# Tuning a nanobody against a DjlA domain protein

The target was the co-chaperone DjlA N-terminal domain-containing protein from Bacteroidales.

Target sequence: MIQFTTYEKYAIVSVLTQIMNADGIVDPKEEEFMDNFFAEQDIKIADLENCRSMDELISQQIVMQMSVEKLKYVHSLFLSMAEVDGYLHPKEQAIINRLIKMAKMTKGISPYYSL

Starting nanobody, numbered sequentially along the chain: EVQLVESGGGVVQPGGSLRLSCAASGFTLKYYDLYWYRQAAGIERELIASITPVGSTKYVDSVKGRFTISRDNSENTMYLQMNSLRAEDTGLYYCARGYLLLRPPNPGSEDNVDYWGQGTLVTVSS

Predicted structure:
Amino acid sequence: MIQFTTYEKYAIVSVLTQIMNADGIVDPKEEEFMDNFFAEQDIKIADLENCRSMDELISQQIVMQMSVEKLKYVHSLFLSMAEVDGYLHPKEQAIINRLIKMAKMTKGISPYYSL
Amino acid sequence: EVQLVESGGGVVQPGGSLRLSCAASGFTLKYYDLYWYRQAAGIERELIASITPVGSTKYVDSVKGRFTISRDNSENTMYLQMNSLRAEDTGLYYCARGYLLLRPPNPGSEDNVDYWGQGTLVTVSS
């Protein structure tokens, strides 16, 4: 069972928000996805100010420094959210791909290793 | 479909009060910053009040102490209580919604707004 620290949860929510807002259009199904994730991770409305206040680059750094196991989980999570309406928008894909590529580089992992 | 519908505007004498409502549909209010803007004839639309998902509020100096923004997530509605109205408060009042969970980077900027209502007219005259 994967357990995230409090700051890891804030960072995941922050990066999800960056992905969802990449093209300025948020689908109602993305709202539902976020509701389910908040319930699963026990994230309260009060926690959202901490999520929103986290610096964009710091949130990305926290994700990139996660263990390989955690990175596989969050990569799948980001893709699932981005595809919730049945279509993966290019700007959302680009953010996810760049973050995962940088995480591999930081860890010295082959760029061809599938996360 | 996202919709914001303002109501409660009208004609009122100086010193009077009005309560504006903004009924939201197609989304839930709880994750969004919400705004009231107003526009007098011939002037750029200005932000007058904002409220965050956790209920924190901000006001432009000209309405502080007279106007109160509030939200009722169970009714999916935002309100603006306007007391001690003045002639300079005359204008078209818009409710507005920000982006999902995004902290607005530029206070007061219309770039923070994702959806606008159609506006409700407030006229303060004797």

Every structure and binding effect described here was computed, and none was measured.

## 1. p.Phe27Lys and p.Tyr32Asn

The first candidate combined p.Phe27Lys and p.Tyr32Asn in the binder's CDR1 loop, and predicted binding stayed about the same. Phe27 had only grazed target Glu31, while Tyr32 had packed against it and formed a hydrogen bond. The candidate could not be placed confidently on the target, so contacts did not explain why losing both rings was tolerated. The starting design remained the template, the running best on which swaps were made.

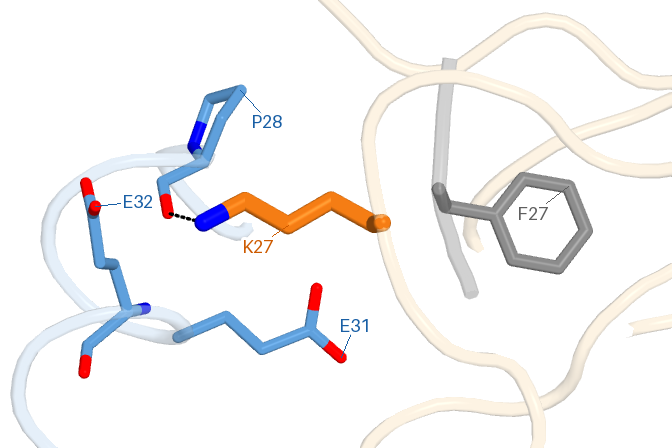
The p.Phe27Lys swap, with the old side chain in gray, the new one in orange, and target Pro28, Glu31 and Glu32 in blue. Each close-up shows one of several predicted models, with close polar atoms joined by dashes; the text counts only contacts that most of the models share.

## 2. p.Asp33Pro and p.Leu102Phe

With p.Asp33Pro in CDR1 and p.Leu102Phe in CDR3, computed binding went down. Binder Asp33 had formed a salt bridge with target Arg52, and Leu102 had brushed target Thr17, Asn21 and Arg52. No reliable pose emerged. Proline removes the charge and restricts the backbone, either of which may have hurt, as may the bulkier ring at 102.

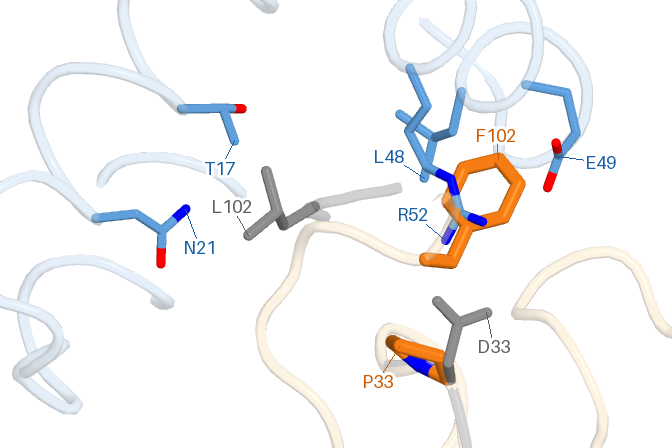
The p.Leu102Phe and p.Asp33Pro swaps laid onto the template's pose, near target Thr17, Asn21 and Arg52.

## 3. p.Pro53Asp and p.Asp114Gln

Pairing p.Pro53Asp in CDR2 with p.Asp114Gln in CDR3 was predicted to be damaging. Binder Pro53 had rested against target Arg52, whereas Asp114 had hardly reached target Gly24. An aspartate might seem a natural partner for arginine, but target Glu49 lay nearby and could have repelled it. With the candidate's placement uncertain, that remained a guess.

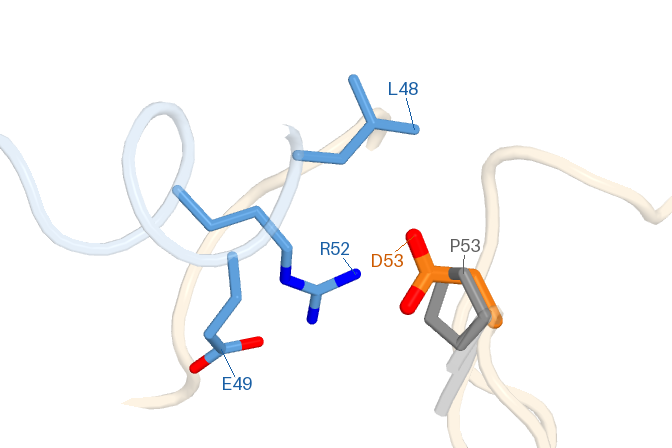
The p.Pro53Asp swap beside target Leu48, Glu49 and Arg52.

## 4. p.Leu101Ile and p.Arg103Gly

The CDR3 swaps p.Leu101Ile and p.Arg103Gly gave a candidate expected to be a weaker binder. Leu101 had packed against target Leu48. Arg103 had made a salt bridge to target Glu49, leaned on Arg52 and hydrogen-bonded to Ser53. The new geometry was unresolved, but glycine has no side chain to do those jobs, which plausibly contributed.

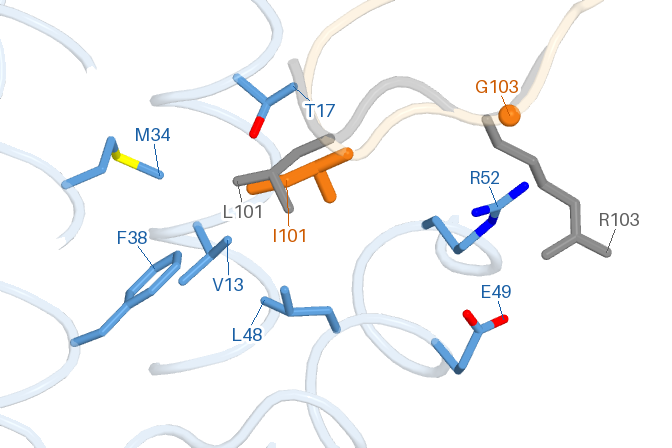
The p.Leu101Ile and p.Arg103Gly swaps, with target residues including Phe38, Leu48, Glu49 and Arg52.

## 5. p.Thr28Ser and p.Pro104Val

Together, p.Thr28Ser in CDR1 and p.Pro104Val in CDR3 were predicted to be tolerated, with no real gain. Binder Ser28 made a backbone hydrogen bond to target Glu31, which threonine had only skimmed. Val104 lost proline's faint touch on target Arg52, and binder Pro53 also stopped packing there. These small changes may have cancelled out, and neither swap was kept.

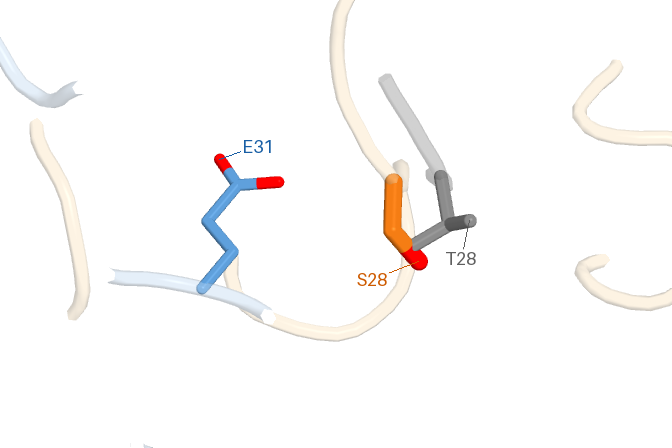
The p.Thr28Ser swap next to target Glu31.

## 6. p.Asp33Tyr and p.Arg103Ile

Predicted binding was weaker after p.Asp33Tyr and p.Arg103Ile. Uncharged side chains replaced the binder's salt-bridge partners for target Arg52 and Glu49. No dependable pose showed what they did instead, and the cost could not be assigned to either swap.

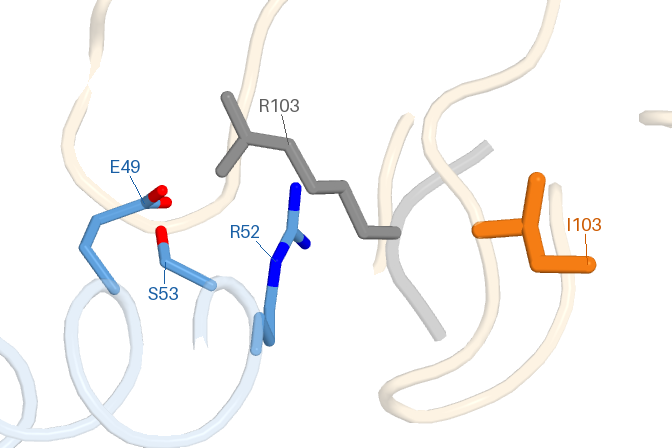
The p.Arg103Ile swap laid onto the template's pose, with target Glu49, Arg52 and Ser53.

## 7. p.Lys30Tyr and p.Arg103His

When p.Lys30Tyr in CDR1 was joined by p.Arg103His, computed binding fell. Binder Lys30 had sat at the edge of contact with target Asp35 and Ile45. Histidine is shorter than arginine and mostly neutral, so it probably could not keep the bridge to target Glu49, although the complex was too uncertain to confirm this.

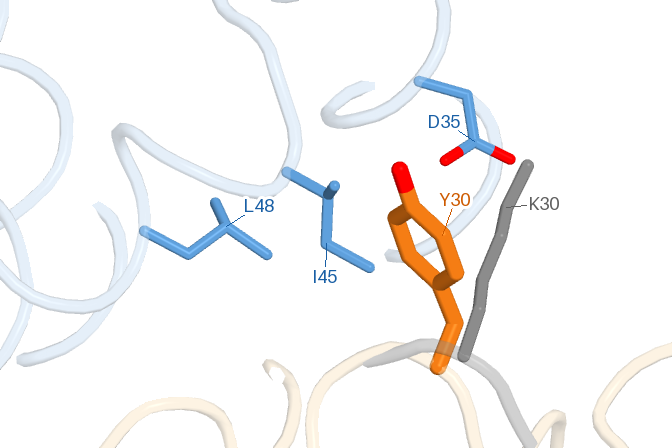
The p.Lys30Tyr swap near target Asp35, Ile45 and Leu48.

## 8. p.Asp33Thr and p.Val54Ile

The candidate carrying p.Asp33Thr and the CDR2 swap p.Val54Ile was expected to be a weaker binder. Val54 had packed against target Ile45, and isoleucine is only a little larger. Threonine, however, cannot form a salt bridge with target Arg52. That made position 33 the likelier cause, though there was no trustworthy pose to check.

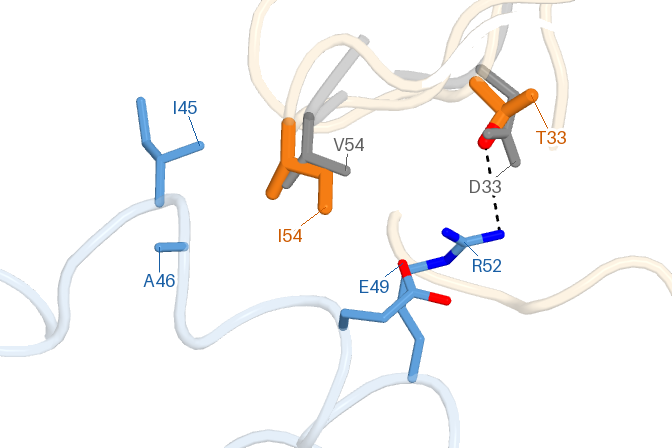
The p.Val54Ile and p.Asp33Thr swaps with target Ile45, Ala46, Glu49 and Arg52.

## 9. p.Leu100Phe and p.Arg103Leu

With p.Leu100Phe and p.Arg103Leu in CDR3, predicted binding was far stronger. Binder Leu100 had packed against target Met20 and Val26. Phe100 lay against target Met20, Glu31 and Met34, and kept the backbone hydrogen bond to Asn21. Flexible, sulfur-containing methionines often fit well around an aromatic ring, which may explain part of the gain.

Binder Leu103 gave up arginine's salt bridge and hydrogen bond but packed against target Arg52 and Ser53. It also removed a positive charge from beside that arginine, perhaps offsetting the loss. Neither swap was tested alone, so the credit belonged to the pair. This candidate became the template.

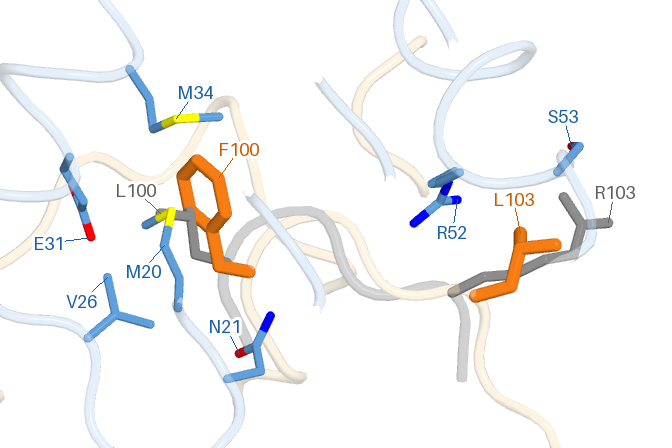
The p.Leu100Phe and p.Arg103Leu swaps among target Met20, Glu31, Met34, Arg52 and Ser53.

## 10. p.Phe100Glu and p.Leu103Ser

Computed binding dropped steeply with p.Phe100Glu and p.Leu103Ser, and no convincing pose remained. In the template's arrangement, glutamate would have pushed a negative charge against the target's methionines and Glu31. Serine would have offered little surface to target Arg52 and Ser53. Both could have contributed.

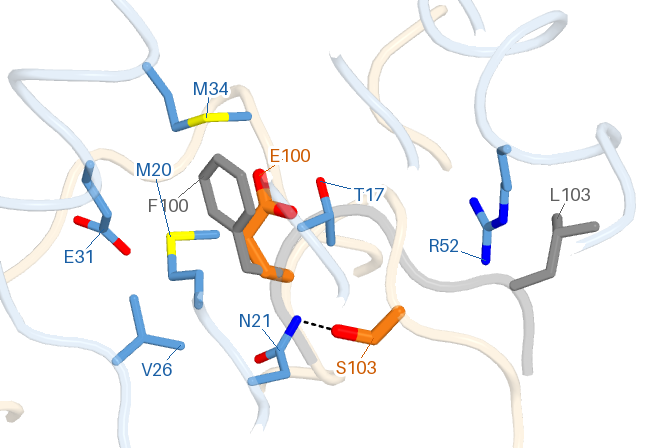
The p.Phe100Glu and p.Leu103Ser swaps with target Met20, Glu31, Met34 and Arg52.

## 11. p.Asp33Arg and p.Leu103Phe

The modelled interface deteriorated with p.Asp33Arg and p.Leu103Phe. Binder Arg33 found no stable partner, possibly repelled by target Arg52, and Phe103 packed against target Leu48 and Glu49 instead of Arg52 and Ser53.

Elsewhere, binder Thr28 and Thr52 gained hydrogen bonds to target Glu31 and Glu49, respectively, and binder Val54 met target Ala46. These apparently did not make up for the missing salt bridge and lost packing: binder Tyr31 and Leu101 left target Leu48, and binder Pro53 left target Arg52.

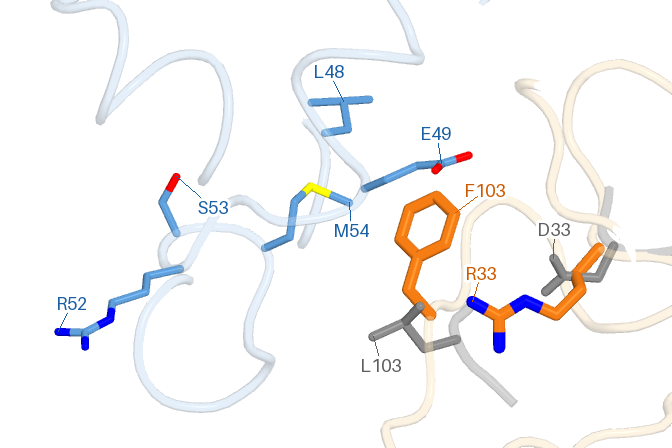
The p.Leu103Phe and p.Asp33Arg swaps near target Leu48, Glu49, Arg52 and Ser53.

## 12. p.Phe100Arg and p.Leu103Lys

Introducing p.Phe100Arg and p.Leu103Lys was predicted to be severely damaging. The candidate had no well-defined position on the target. Arginine probably suited target Met20 and Met34 poorly compared with the ring, even with Glu31 close by, and lysine would have returned a positive charge to the neighborhood of target Arg52.

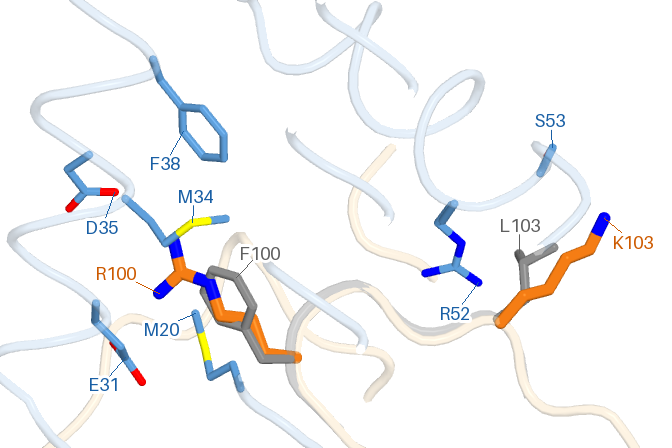
The p.Phe100Arg and p.Leu103Lys swaps with target Met20, Glu31, Met34 and Arg52.

## 13. p.Pro53Leu and p.Pro105Lys

Computed binding went up with p.Pro53Leu in CDR2 and p.Pro105Lys in CDR3. Binder Leu53 packed against target Arg52, as proline had, and position 105 made no lasting contact before or after. The contacts therefore did not explain the gain. Leucine may have covered the arginine's nonpolar stem better, or removing prolines may have relaxed the loops. Both swaps entered the template.

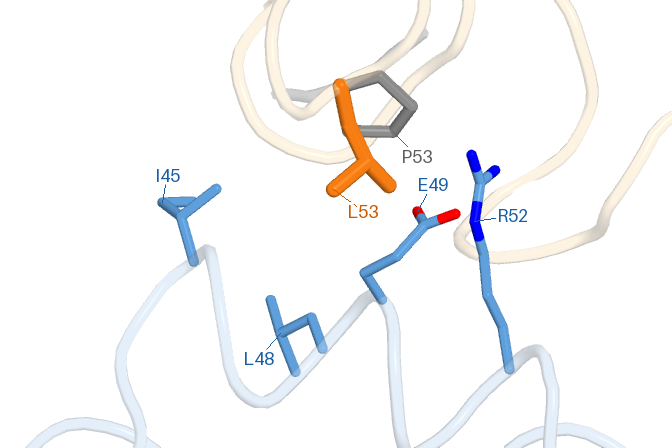
The p.Pro53Leu swap beside target Ile45, Leu48, Glu49 and Arg52.

## 14. p.Asp33Tyr and p.Leu102Val

The combination of p.Asp33Tyr and p.Leu102Val weakened predicted binding. Binder Tyr33 traded the salt bridge with target Arg52 for packing and a hydrogen bond at Glu49. In this template, Leu102 had packed against target Thr17 and Asn21 and made a backbone hydrogen bond to Arg52, whereas the shorter valine only grazed Thr17 and Asn21.

Binder Tyr31, Tyr32 and Leu53 also lost their packing on target Leu48, Glu31 and Arg52, respectively. New hydrogen bonds from binder Thr28 and Thr52 again seemed a poor exchange.

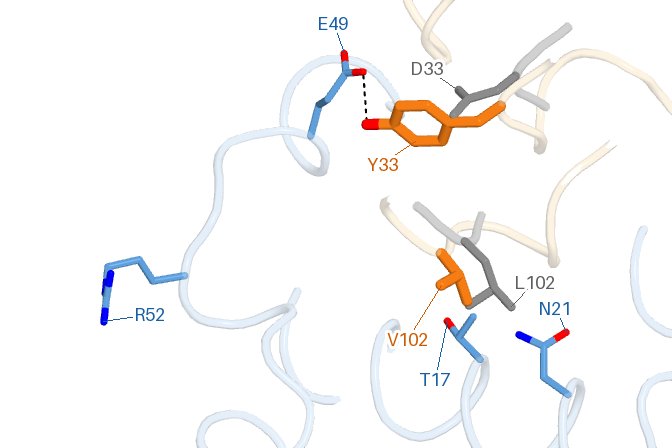
The p.Leu102Val and p.Asp33Tyr swaps with target Thr17, Asn21, Glu49 and Arg52.

## 15. p.Leu53Ala and p.Leu101Ile

After p.Leu53Ala and p.Leu101Ile, the candidate was expected to be a much weaker binder. Ala53 no longer reached target Arg52 and only brushed Ile45. Binder Ile101 kept leucine's contacts with target Phe38 and Leu48 and added Thr17. Meanwhile, binder Val54 came away from target Glu49, and binder Leu102 lost its backbone hydrogen bond to target Arg52. The losses pointed toward alanine, although isoleucine's branching near the backbone could also have disturbed CDR3.

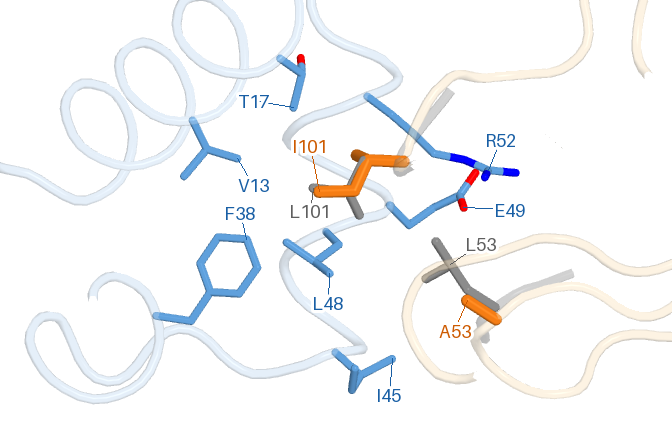
The p.Leu101Ile and p.Leu53Ala swaps among target Thr17, Phe38, Ile45, Leu48 and Arg52.

## 16. p.Lys30Asn and p.Leu53Asp

With p.Lys30Asn and p.Leu53Asp, the modelled interface deteriorated sharply. In this template, binder Lys30 had formed a salt bridge with target Asp35 and packed against Ile45, and asparagine did neither. Binder Asp53 kept its packing on target Arg52 and gained a salt bridge there, but sat close to the like charge of target Glu49. Binder Leu101 also traded target Phe38 for Arg52, and binder Tyr99 met target Asn21. The repulsion and lost contacts probably outweighed the new bridge, and the template stood.

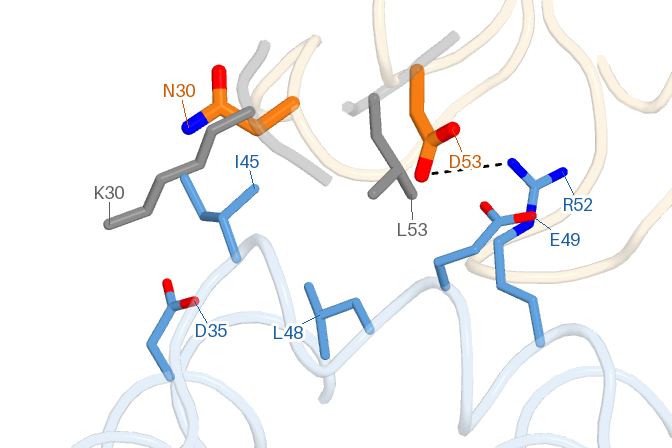
The p.Leu53Asp and p.Lys30Asn swaps with target Asp35, Ile45, Glu49 and Arg52.

## What this target wants from a binder

Candidate 13 was the best overall, carrying p.Pro53Leu, p.Leu100Phe, p.Arg103Leu and p.Pro105Lys. Its predicted binding was far stronger than the starting design's, and its interface was modelled with moderate confidence.

Final sequence: EVQLVESGGGVVQPGGSLRLSCAASGFTLKYYDLYWYRQAAGIERELIASITLVGSTKYVDSVKGRFTISRDNSENTMYLQMNSLRAEDTGLYYCARGYFLLLPKNPGSEDNVDYWGQGTLVTVSS

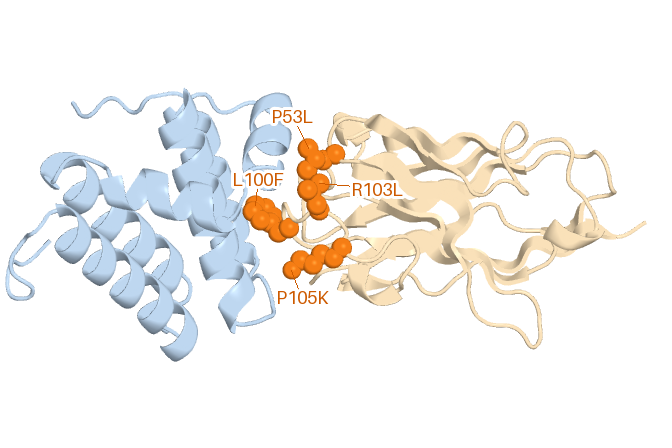
The whole final complex, with the target in pale blue, the binder in pale orange and the side chains changed from the start as orange spheres.

The predictions favored a hydrophobic stretch in CDR3. Binder Phe100 lay against target Met20, Val26, Glu31 and Met34. Leucines followed at 101 (on target Phe38 and Leu48), 102 (on target Thr17 and Asn21) and 103 (on target Arg52 and Ser53). In CDR2, nonpolar Leu53 and Val54 covered target Arg52 and Glu49.

In CDR1, they favored complementary charges, with Asp33 facing target Arg52 and Lys30 facing target Asp35. Every candidate that replaced Asp33 had weaker predicted binding. Binder Tyr31 hydrogen-bonded to target Asp35 and packed against Phe38, Ile45 and Leu48, but was never varied. Binder Tyr32 engaged target Glu31, yet appeared replaceable in the starting design.

Because swaps always came in pairs, the lessons for single positions remained inferences. The predictions argued against a charge at binder position 100, alanine or aspartate at 53, and swaps to isoleucine at 101 or valine at 102. They favored keeping Asp33 paired with target Arg52 and flanking that arginine with leucines.